Editing an antibody Fv against a Kistimonas PA4642 family protein

Target, a PA4642 family protein from Kistimonas: MNKKDKQKVIGETLSNEQLKTFLTLEPADHTHPDYHILLRAYRALTAENFARFLHFFVEEGKNLQAPGPDQGTIADLVSQHKQSADYLKALQTLSSS

Starting Fv: VH: EVQLVESGGGLVQPGKSLKLSCEASGFTFSKYNMHWVRQAPGRGLESVAYINFKSSSIKYADAVKGRFTVSRDNAKNLLFLQMNILKSEDTAMYYCARQNVLVLYWGQGTMVTVSS VL: DIQMTQSPSSLPASLGDRVTINCQASQDTSKVLNWYQQKPGKAPKLLIYYADSLADGVPSRFSGSGSGRDSSFTISSLESEDIGSYYCQQLGYGRATFGPGTKLEIK

Backbone model:
Amino acid sequence: MNKKDKQKVIGETLSNEQLKTFLTLEPADHTHPDYHILLRAYRALTAENFARFLHFFVEEGKNLQAPGPDQGTIADLVSQHKQSADYLKALQTLSSS
Amino acid sequence: EVQLVESGGGLVQPGKSLKLSCEASGFTFSKYNMHWVRQAPGRGLESVAYINFKSSSIKYADAVKGRFTVSRDNAKNLLFLQMNILKSEDTAMYYCARQNVLVLYWGQGTMVTVSS
Amino acid sequence: DIQMTQSPSSLPASLGDRVTINCQASQDTSKVLNWYQQKPGKAPKLLIYYADSLADGVPSRFSGSGSGRDSSFTISSLESEDIGSYYCQQLGYGRATFGPGTKLEIK
């Protein structure tokens, strides 16, 4: 399911274990696994929880540059949405280390 | 430290070809999308070409389509720009740039002068 | 295609001045708009990313803001080392677009 969820909040504070479950998500199609994980996390999590999740994503060696179906990155998609600034900054913070 | 070093610039006659190289070091080159950006003397910055980390997405400025080809060799950490049928308006400093999310990190450039 | 303009194109200013450069885009890019400084003979250097975030190692006298199609870049107190050209820029789906630049000179 790829439609935008207006309710992006899965509780205000998630445990590290809950965040790490996103790392196990698998696409049903040929979408790059890392892009799929990023998209699912972006759609489900608040920006604060997304930033915490990204630490685990990077720690696992996954690729923030993974292409989506249109060959864009998750940042390309995120940049098109309203209220996405904090998500973009989270992505940038993790990529600068 | 992250470094991008361009080479292959020089003086060339109109209608001739030139191949630019960019050698990357200090990061995992094969994980990054790359750009060529140029700047004519006294002028602004102009995007020339884009190639994603696995060469599955490539884009060109309209002014260079059909004449320029971007490519990369991830095993050797090299980005290339093959420039064919050069014109005087291609005279510029050519920069290699690494894409970091939605910002660019730049090399120092290599000068290409197209003149008879 | 996103088209970007900058104003002013040339900006003579005195040391200690507050300097503001404006950028307008044909579409809302304020959350992805970046600012680069290019000193004479050098490659561009990132100063501000995503409208208002200061890049690492950049002095706090530099700042940015943006809303909708309009973005601005400010130097709170001009120093001699700030001579150069300033470019706004956005990037998406492999397409980089630059403003035409502002040449900042000490008068």
């Amino acid at each position: 399911m790829n439609k935008k969820d207006k309710q992006k909040v899965i509780g205000e504070t998630l445990s590290n274990e809950q965040l790490k479950t996103f790392l196990t998500l698998e696409p049903a199609d040929h979408t790059h696994p890392d892009y799929h994980i990023l998209l699912r996390a972006y759609r489900a999590l608040t920006a604060e929880n997304f930033a915490r999740f990204l630490h685990f994503f990077v720690e696992e060696g996954k690729n923030l540059q993974a292409p989506g179906p249109d060959q864009g990155t998750i940042a390309d998609l995120v940049s098109q949405h309203k209220q996405s600034a904090d998500y973009l900054k989270a992505l940038q913070t993790l990529s600068s280390s | 430290e992250v470094q991008l070093v361009e080479s292959g610039g020089g003086l060339v006659q109109p209608g001739k070809s030139l191949k630019l190289s960019c050698e990357a070091s200090g990061f995992t080159f094969s994980k990054y999308n790359m750009h060529w950006v140029r700047q004519a003397p006294g002028r602004g910055l102009e995007s020339v070409a884009y190639i994603n980390f696995k060469s599955s997405s490539i884009k060109y400025a309209d002014a260079v389509k059909g004449r320029f080809t971007v490519s990369r060799d991830n095993a050797k950490n090299l980005l290339f720009l093959q420039m064919n049928i050069l014109k005087s308006e291609d005279t510029a400093m050519y920069y290699c740039a690494r894409q970091n999310v939605l910002v660019l990190y730049w090399g120092q450039g290599t000068m290409v002068t197209v003149s008879s | 295609d996103i088209q970007m303009t900058q104003s002013p194109s040339s900006l003579p200013a005195s040391l200690g001045d507050r300097v503001t450069i404006n950028c307008q885009a044909s579409q809302d890019t304020s959350k992805v708009l970046n600012w680069y400084q290019q000193k004479p003979g050098k490659a561009p250097k990132l100063l501000i990313y995503y409208a208002d975030s200061l890049a690492d190692g950049v002095p706090s006298r530099f700042s940015g803001s943006g809303s909708g199609r309009d973005s601005s870049f400010t130097i709170s107190s001009l120093e001699s080392e700030d001579i150069g050209s300033y470019y706004c820029q956005q990037l998406g789906y492999g397409r980089a677009t630059f403003g035409p630049g502002t040449k900042l000179e000490i008068k």

Binder residues carry the prefix H: or L: for the heavy or light chain, and target residues have none. Numbering runs sequentially along each chain, without an antibody scheme.

The site includes a largely polar loop from Gly61 to Thr73, a helix containing Ala75, Asp76 and Ser79, and another presenting Leu88, Lys89, Leu91, Gln92 and Ser95. Initially, CDR-H2 lies against the loop, while CDR-H3 and the light chain cover the helices. None of these binders has been made or assayed, so all structures and binding effects are predictions.

Variant 1. The edits are H:V101F, L:S53T and L:Y93Q. H:Val101 rests against Leu91 and Gln92, and L:Ser53 grazes Lys89. L:Tyr93 lies across Asp70, Gly72 and Asp76, hydrogen bonding to Asp70 and, through its backbone, to Asp76. The combination is expected to reduce affinity relative to the start. H:Phe101 reaches more widely, including Leu64, Thr73 and Ala75, and L:Thr53 still grazes Lys89, but L:Gln93 makes only faint contact. Losing the tyrosine probably outweighs the added packing.

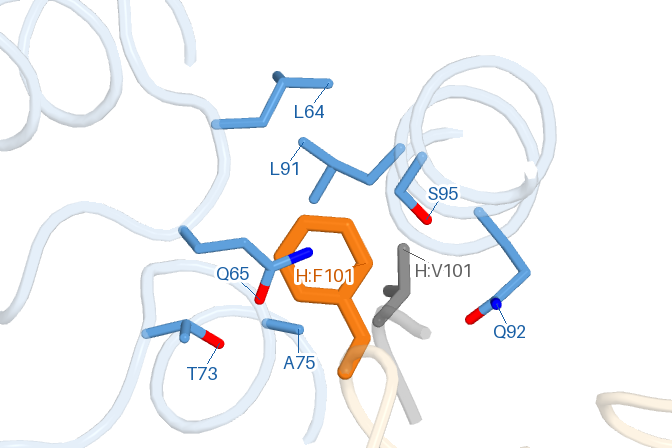
H:V101F near Leu64, Thr73, Ala75 and Leu91, with the old side chain gray, the new one orange and target residues blue. Dashes in these pictures mark polar contacts in a single prediction; some don't hold up in repeat predictions, and the text doesn't count them.

Variant 2. Again from the start come H:S56L, H:L102T and L:Y93N. H:Ser56 hydrogen bonds to Gln71, H:Leu102 touches Ala75, and L:Tyr93 spans Asp70 and Asp76. Affinity is expected to fall sharply. No reliable binding arrangement emerges, so new contacts are unknown. Removing a hydrogen-bonding hydroxyl while shrinking two packing side chains may cost too much.

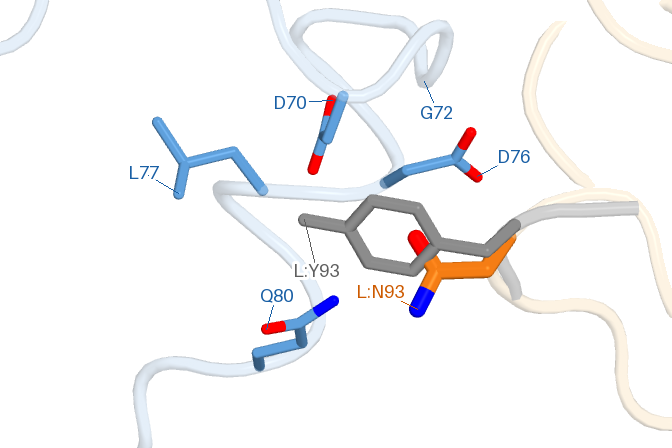
L:Y93N beside Asp70, Gly72 and Asp76.

Variant 3. H:K31D reverses a charge that skims Gly61, Asn63 and Gln65, while L:Y93L replaces the ring beside Asp70. This pair is expected to reduce affinity greatly, and the Fv cannot be placed with confidence. Leucine cannot reproduce tyrosine's side-chain hydrogen bond, though the charge reversal could also contribute.

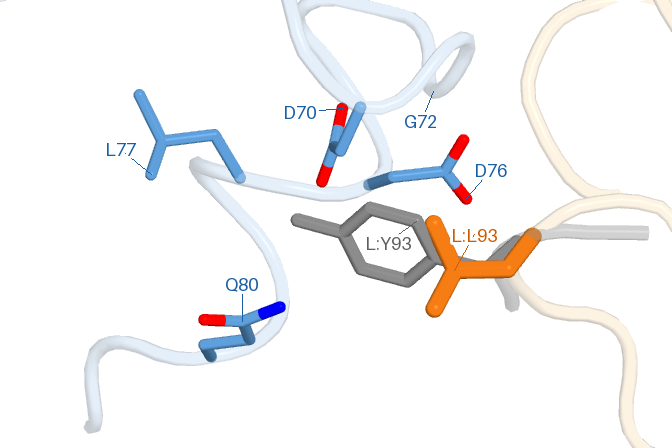
L:Y93L with Asp70, Asp76 and Gln80.

Variant 4. H:S57A trims a residue touching Gln71, and H:L102F enlarges the one against Ala75. A large loss of affinity is predicted, with no dependable model of the complex. Since the alanine edit is small, a plausible explanation is that a rigid ring fits poorly where leucine meets the helix.

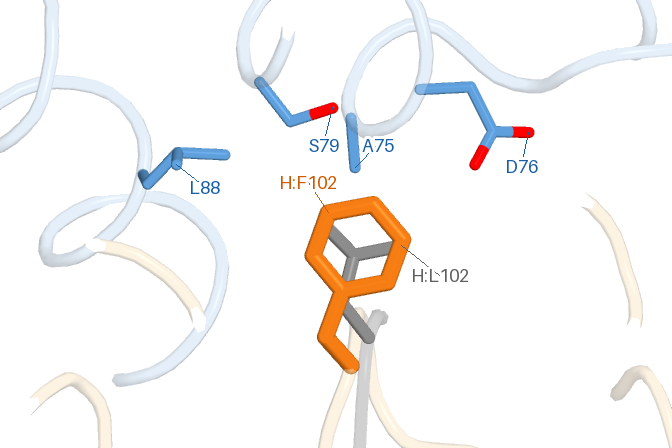
H:L102F among Ala75, Asp76, Ser79 and Leu88.

Variant 5. This combines H:F53L, H:S57N, H:N100H and L:Y93T. H:Phe53 covers Gln65, Ala66 and Pro67, H:Ser57 meets Gln71, and H:Asn100 and L:Tyr93 hydrogen bond to Ser95 and Asp70, respectively. The edits are expected to reduce affinity severely. The binding geometry is unresolved, and with several patches disturbed, no single edit can be blamed.

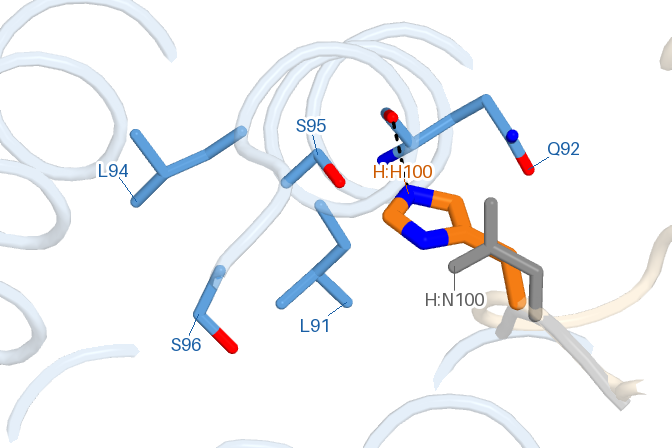
H:N100H near Gln92, Ser95 and Ser96.

Variant 6. H:F53M, H:S56G and H:N100K alter contacts with the Gln65 to Pro67 stretch, Gln71 and Ser95. Alongside them, L:Y50K replaces a ring that lies against Leu88, Lys89 and Gln92 and hydrogen bonds to Gln92. Predicted affinity drops steeply, leaving no trustworthy bound structure. Flexible side chains may substitute poorly for the two rings, and added positive charge near Lys89 could be unfavorable.

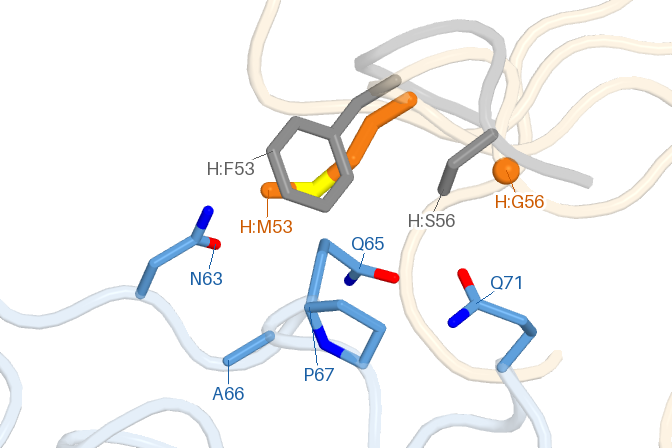
H:F53M and H:S56G, overlaid on the earlier design's pose, near Gln65, Pro67 and Gln71.

Variant 7. H:V103I extends a residue that just reaches Gln92, and L:Y93G removes the side chain spanning Asp70 and Asp76. Together they are expected to reduce affinity markedly. The complex is too uncertain to show contacts. Glycine is the likelier cause, since it gives up the ring's packing and may loosen CDR-L3.

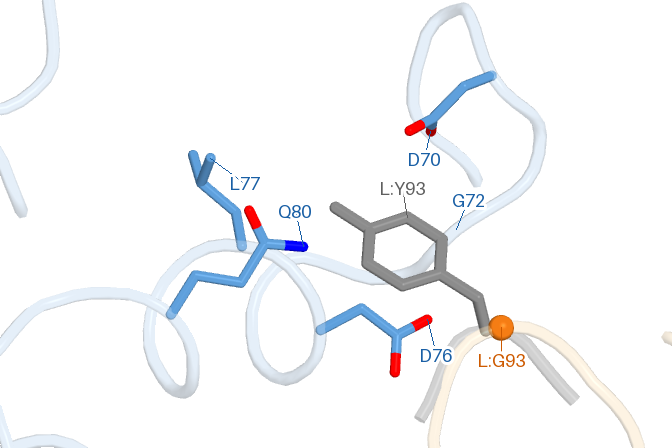
L:Y93G opposite Asp70, Gly72 and Asp76.

Variant 8. L:K31D and L:V32T change neighboring CDR-L1 residues that both rest on Ser79. The pair is expected to enhance affinity over the start, and becomes the best design so far. L:Asp31 hydrogen bonds to the backbone of Gln83. L:Thr32 keeps Ser79 and adds Leu88, which H:Leu102 now touches too. An acid may suit the surroundings of Lys82 better than a lysine does, while threonine preserves valine's branched shape.

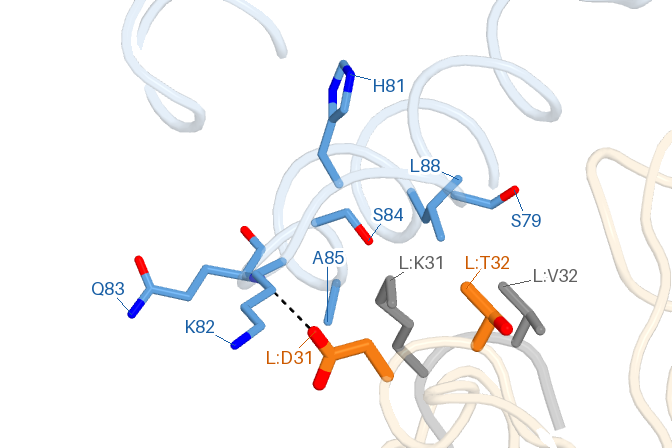
L:K31D and L:V32T with Ser79, Lys82, Gln83 and Leu88.

Variant 9. Added to that design are L:S30N, L:D52H and L:G92K. L:Ser30 has no lasting contact, L:Asp52 forms a salt bridge with Lys89, and L:Gly92 brushes Asp76. Affinity is expected to rise, and all three edits carry forward. L:Asn30 hydrogen bonds to the backbone of Ser79 and Gln80, L:His52 loses steady contact, and L:Lys92 only brushes Asp76. Elsewhere, H:Lys31 engages Gly61 and Asn63, while L:Tyr50 leaves Lys89. The new hydrogen bonds plausibly more than repay the lost salt bridge.

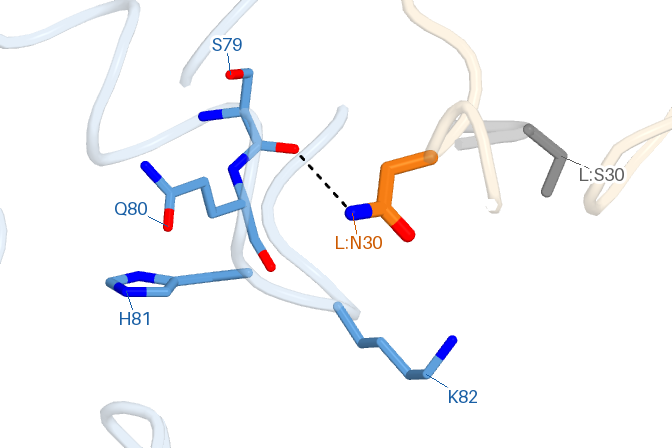
L:S30N alongside Ser79, Gln80, His81 and Lys82.

Variant 10. H:N33S shortens a residue hydrogen bonded to Gln65, and H:S57V changes one touching Gln71. Compared with variant 9, this is expected to reduce affinity. H:Ser33 hardly reaches Gln65, and although H:Val57 still meets Gln71, H:Ser56 loses its hydrogen bond there. Serine is probably too short to stand in for the asparagine.

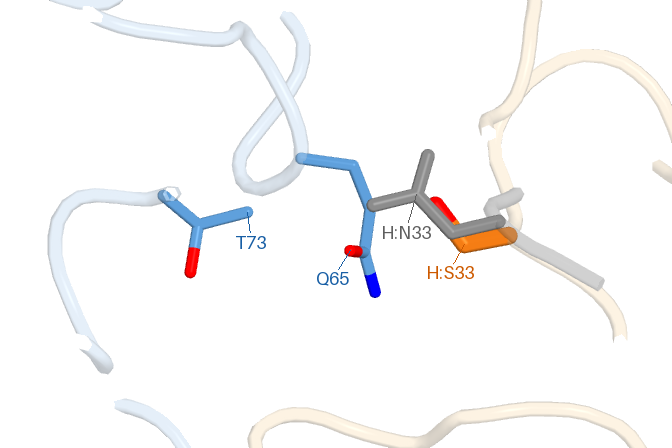
H:N33S near Gln65 and Thr73.

Variant 11. The edits are H:F53K, H:L102N, L:Y50T and L:S53W. In the best design so far, H:Phe53 covers Gln65 to Pro67, H:Leu102 touches Ala75 and Leu88, L:Tyr50 meets Leu88 and Gln92, and L:Ser53 hydrogen bonds to Lys89. Much weaker binding is predicted, without a credible docking arrangement. Replacing three hydrophobic or aromatic side chains with polar ones probably undoes much of the packing.

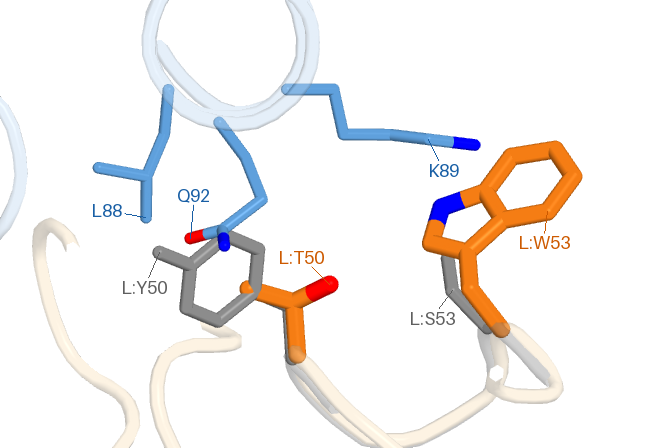
L:S53W and L:Y50T, overlaid on the earlier design's pose, beside Leu88, Lys89 and Gln92.

Variant 12. L:Y50S removes the ring on Leu88 and Gln92, and L:Y93V replaces the tyrosine now hydrogen bonded to both Asp70 and Gln80. The pair is expected to reduce affinity. L:Ser50 merely grazes Leu88. L:Val93 retains contact with Gly72 and Asp76, including its backbone hydrogen bond, but loses Asp70 and Gln80. The smaller residues apparently cannot match tyrosine's combination of surface and polar reach.

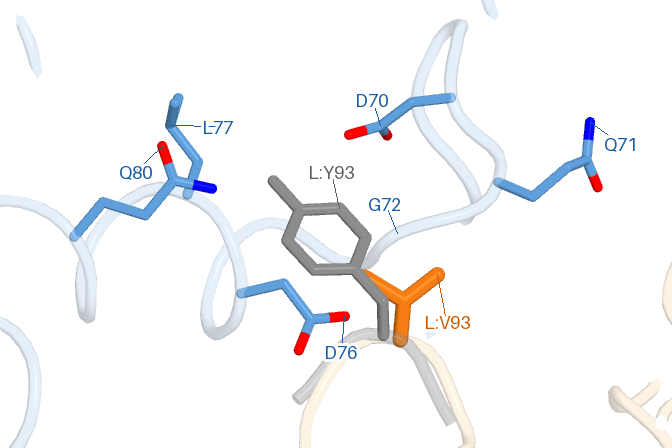
L:Y93V with Asp70, Gly72, Asp76 and Gln80.

Variant 13. H:N100D puts a charge on the residue hydrogen bonded to Ser95, H:L102N makes the contact with Ala75 and Leu88 polar, and L:Y50F removes the hydroxyl from a hydrogen-bond partner of Gln92. These are expected to reduce affinity drastically, and no convincing complex results. Side-chain sizes change little, which suggests that polarity and hydrogen bonding matter here beyond shape.

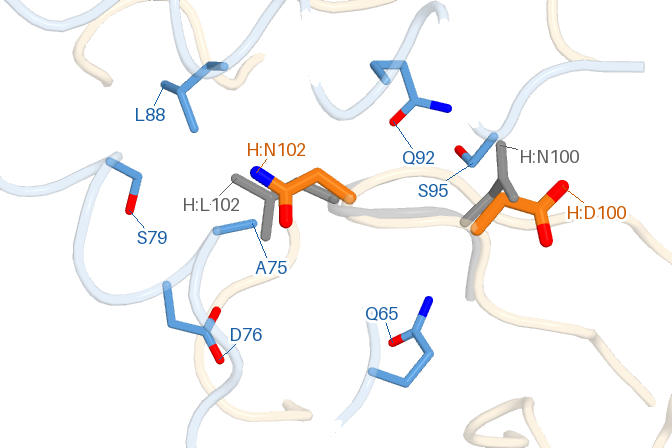
H:N100D and H:L102N near Ala75, Leu88, Gln92 and Ser95.

Variant 14. H:F53Q, H:S57L and L:Y93K replace the ring over Gln65 to Pro67, the serine at Gln71 and the tyrosine bonded to Asp70 and Gln80. Lower affinity is expected. H:Gln53 hydrogen bonds to Asn63 and the Gln65 backbone, H:Leu57 keeps Gln71, and L:Lys93 forms a salt bridge with Asp70. These gains seem not to offset the lost ring packing and hydrogen bonds, including that between H:Asn33 and Gln65.

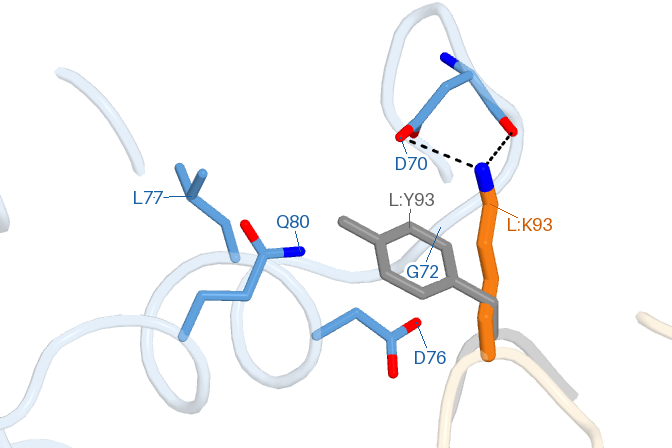
L:Y93K facing Asp70, Asp76 and Gln80.

Variant 15. Still on variant 9, the edits are H:K31H, H:Y32R, H:S57Y and L:S53Y. H:Lys31 engages Gly61 and Asn63, H:Tyr32 skims Gln65 and Ser95, H:Ser57 touches Gln71, and L:Ser53 hydrogen bonds to Lys89. The set is expected to enhance affinity and is kept. H:His31 retains Asn63, H:Arg32 hydrogen bonds to the Ser95 backbone, H:Tyr57 lies against Gln71, and both L:Tyr53 and L:Tyr49 press against Lys89. Hydrogen bonds to Gly61, Gln71 and Lys89 disappear. Arginine's reach and the added aromatic surface may compensate, although their shares cannot be separated.

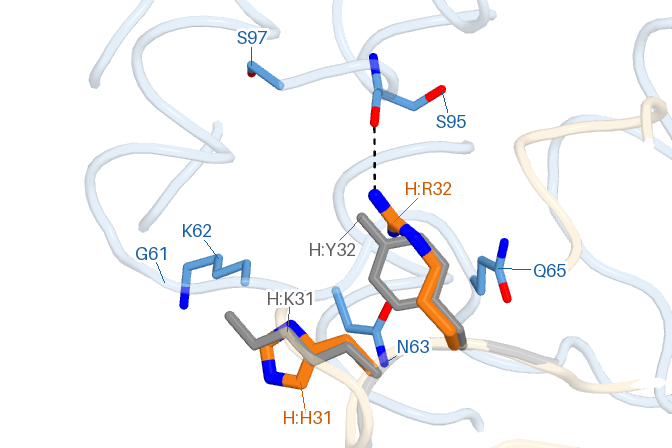
H:K31H and H:Y32R with Gly61, Asn63, Gln65 and Ser95.

The best design overall is variant 15, which is predicted to bind far better than the start. It carries H:K31H, H:Y32R, H:S57Y, L:S30N, L:K31D, L:V32T, L:D52H, L:S53Y and L:G92K, and its interface is modelled with confidence.

Final Fv: VH: EVQLVESGGGLVQPGKSLKLSCEASGFTFSHRNMHWVRQAPGRGLESVAYINFKSSYIKYADAVKGRFTVSRDNAKNLLFLQMNILKSEDTAMYYCARQNVLVLYWGQGTMVTVSS VL: DIQMTQSPSSLPASLGDRVTINCQASQDTNDTLNWYQQKPGKAPKLLIYYAHYLADGVPSRFSGSGSGRDSSFTISSLESEDIGSYYCQQLKYGRATFGPGTKLEIK

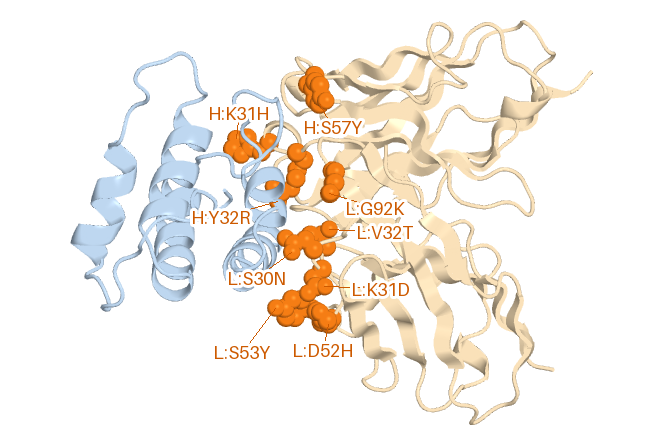
The whole final complex, with the target pale blue, the binder pale orange and side chains that differ from the start as orange spheres.

For this target, the predictions favor preserving the central contacts and building around them. Every variant combines edits, so preferences at individual positions remain inferences. The center calls for tyrosine at L:93 to span Asp70, Asp76 and Gln80, tyrosine at L:50 against Leu88 and Gln92, and phenylalanine at H:53 over Gln65 to Pro67. Aliphatic side chains suit the helices, with H:Val101 at Leu91 and H:Leu102 at Ala75 and Leu88. Neutral amides at H:33 and H:100 supply hydrogen bonds to Gln65 and Ser95.

Around that center, the predictions favor polar side chains that reach the target's backbone, such as L:Asn30 and H:Arg32, the L:Asp31 and L:Thr32 pair near Ser79, and tyrosines against Gln71 and Lys89. The L:Asp52 salt bridge and the H:Ser56 hydrogen bond appear expendable. The predictions argue against replacing the central rings, even for new polar contacts, putting a charge at H:100, or making H:102 polar or aromatic.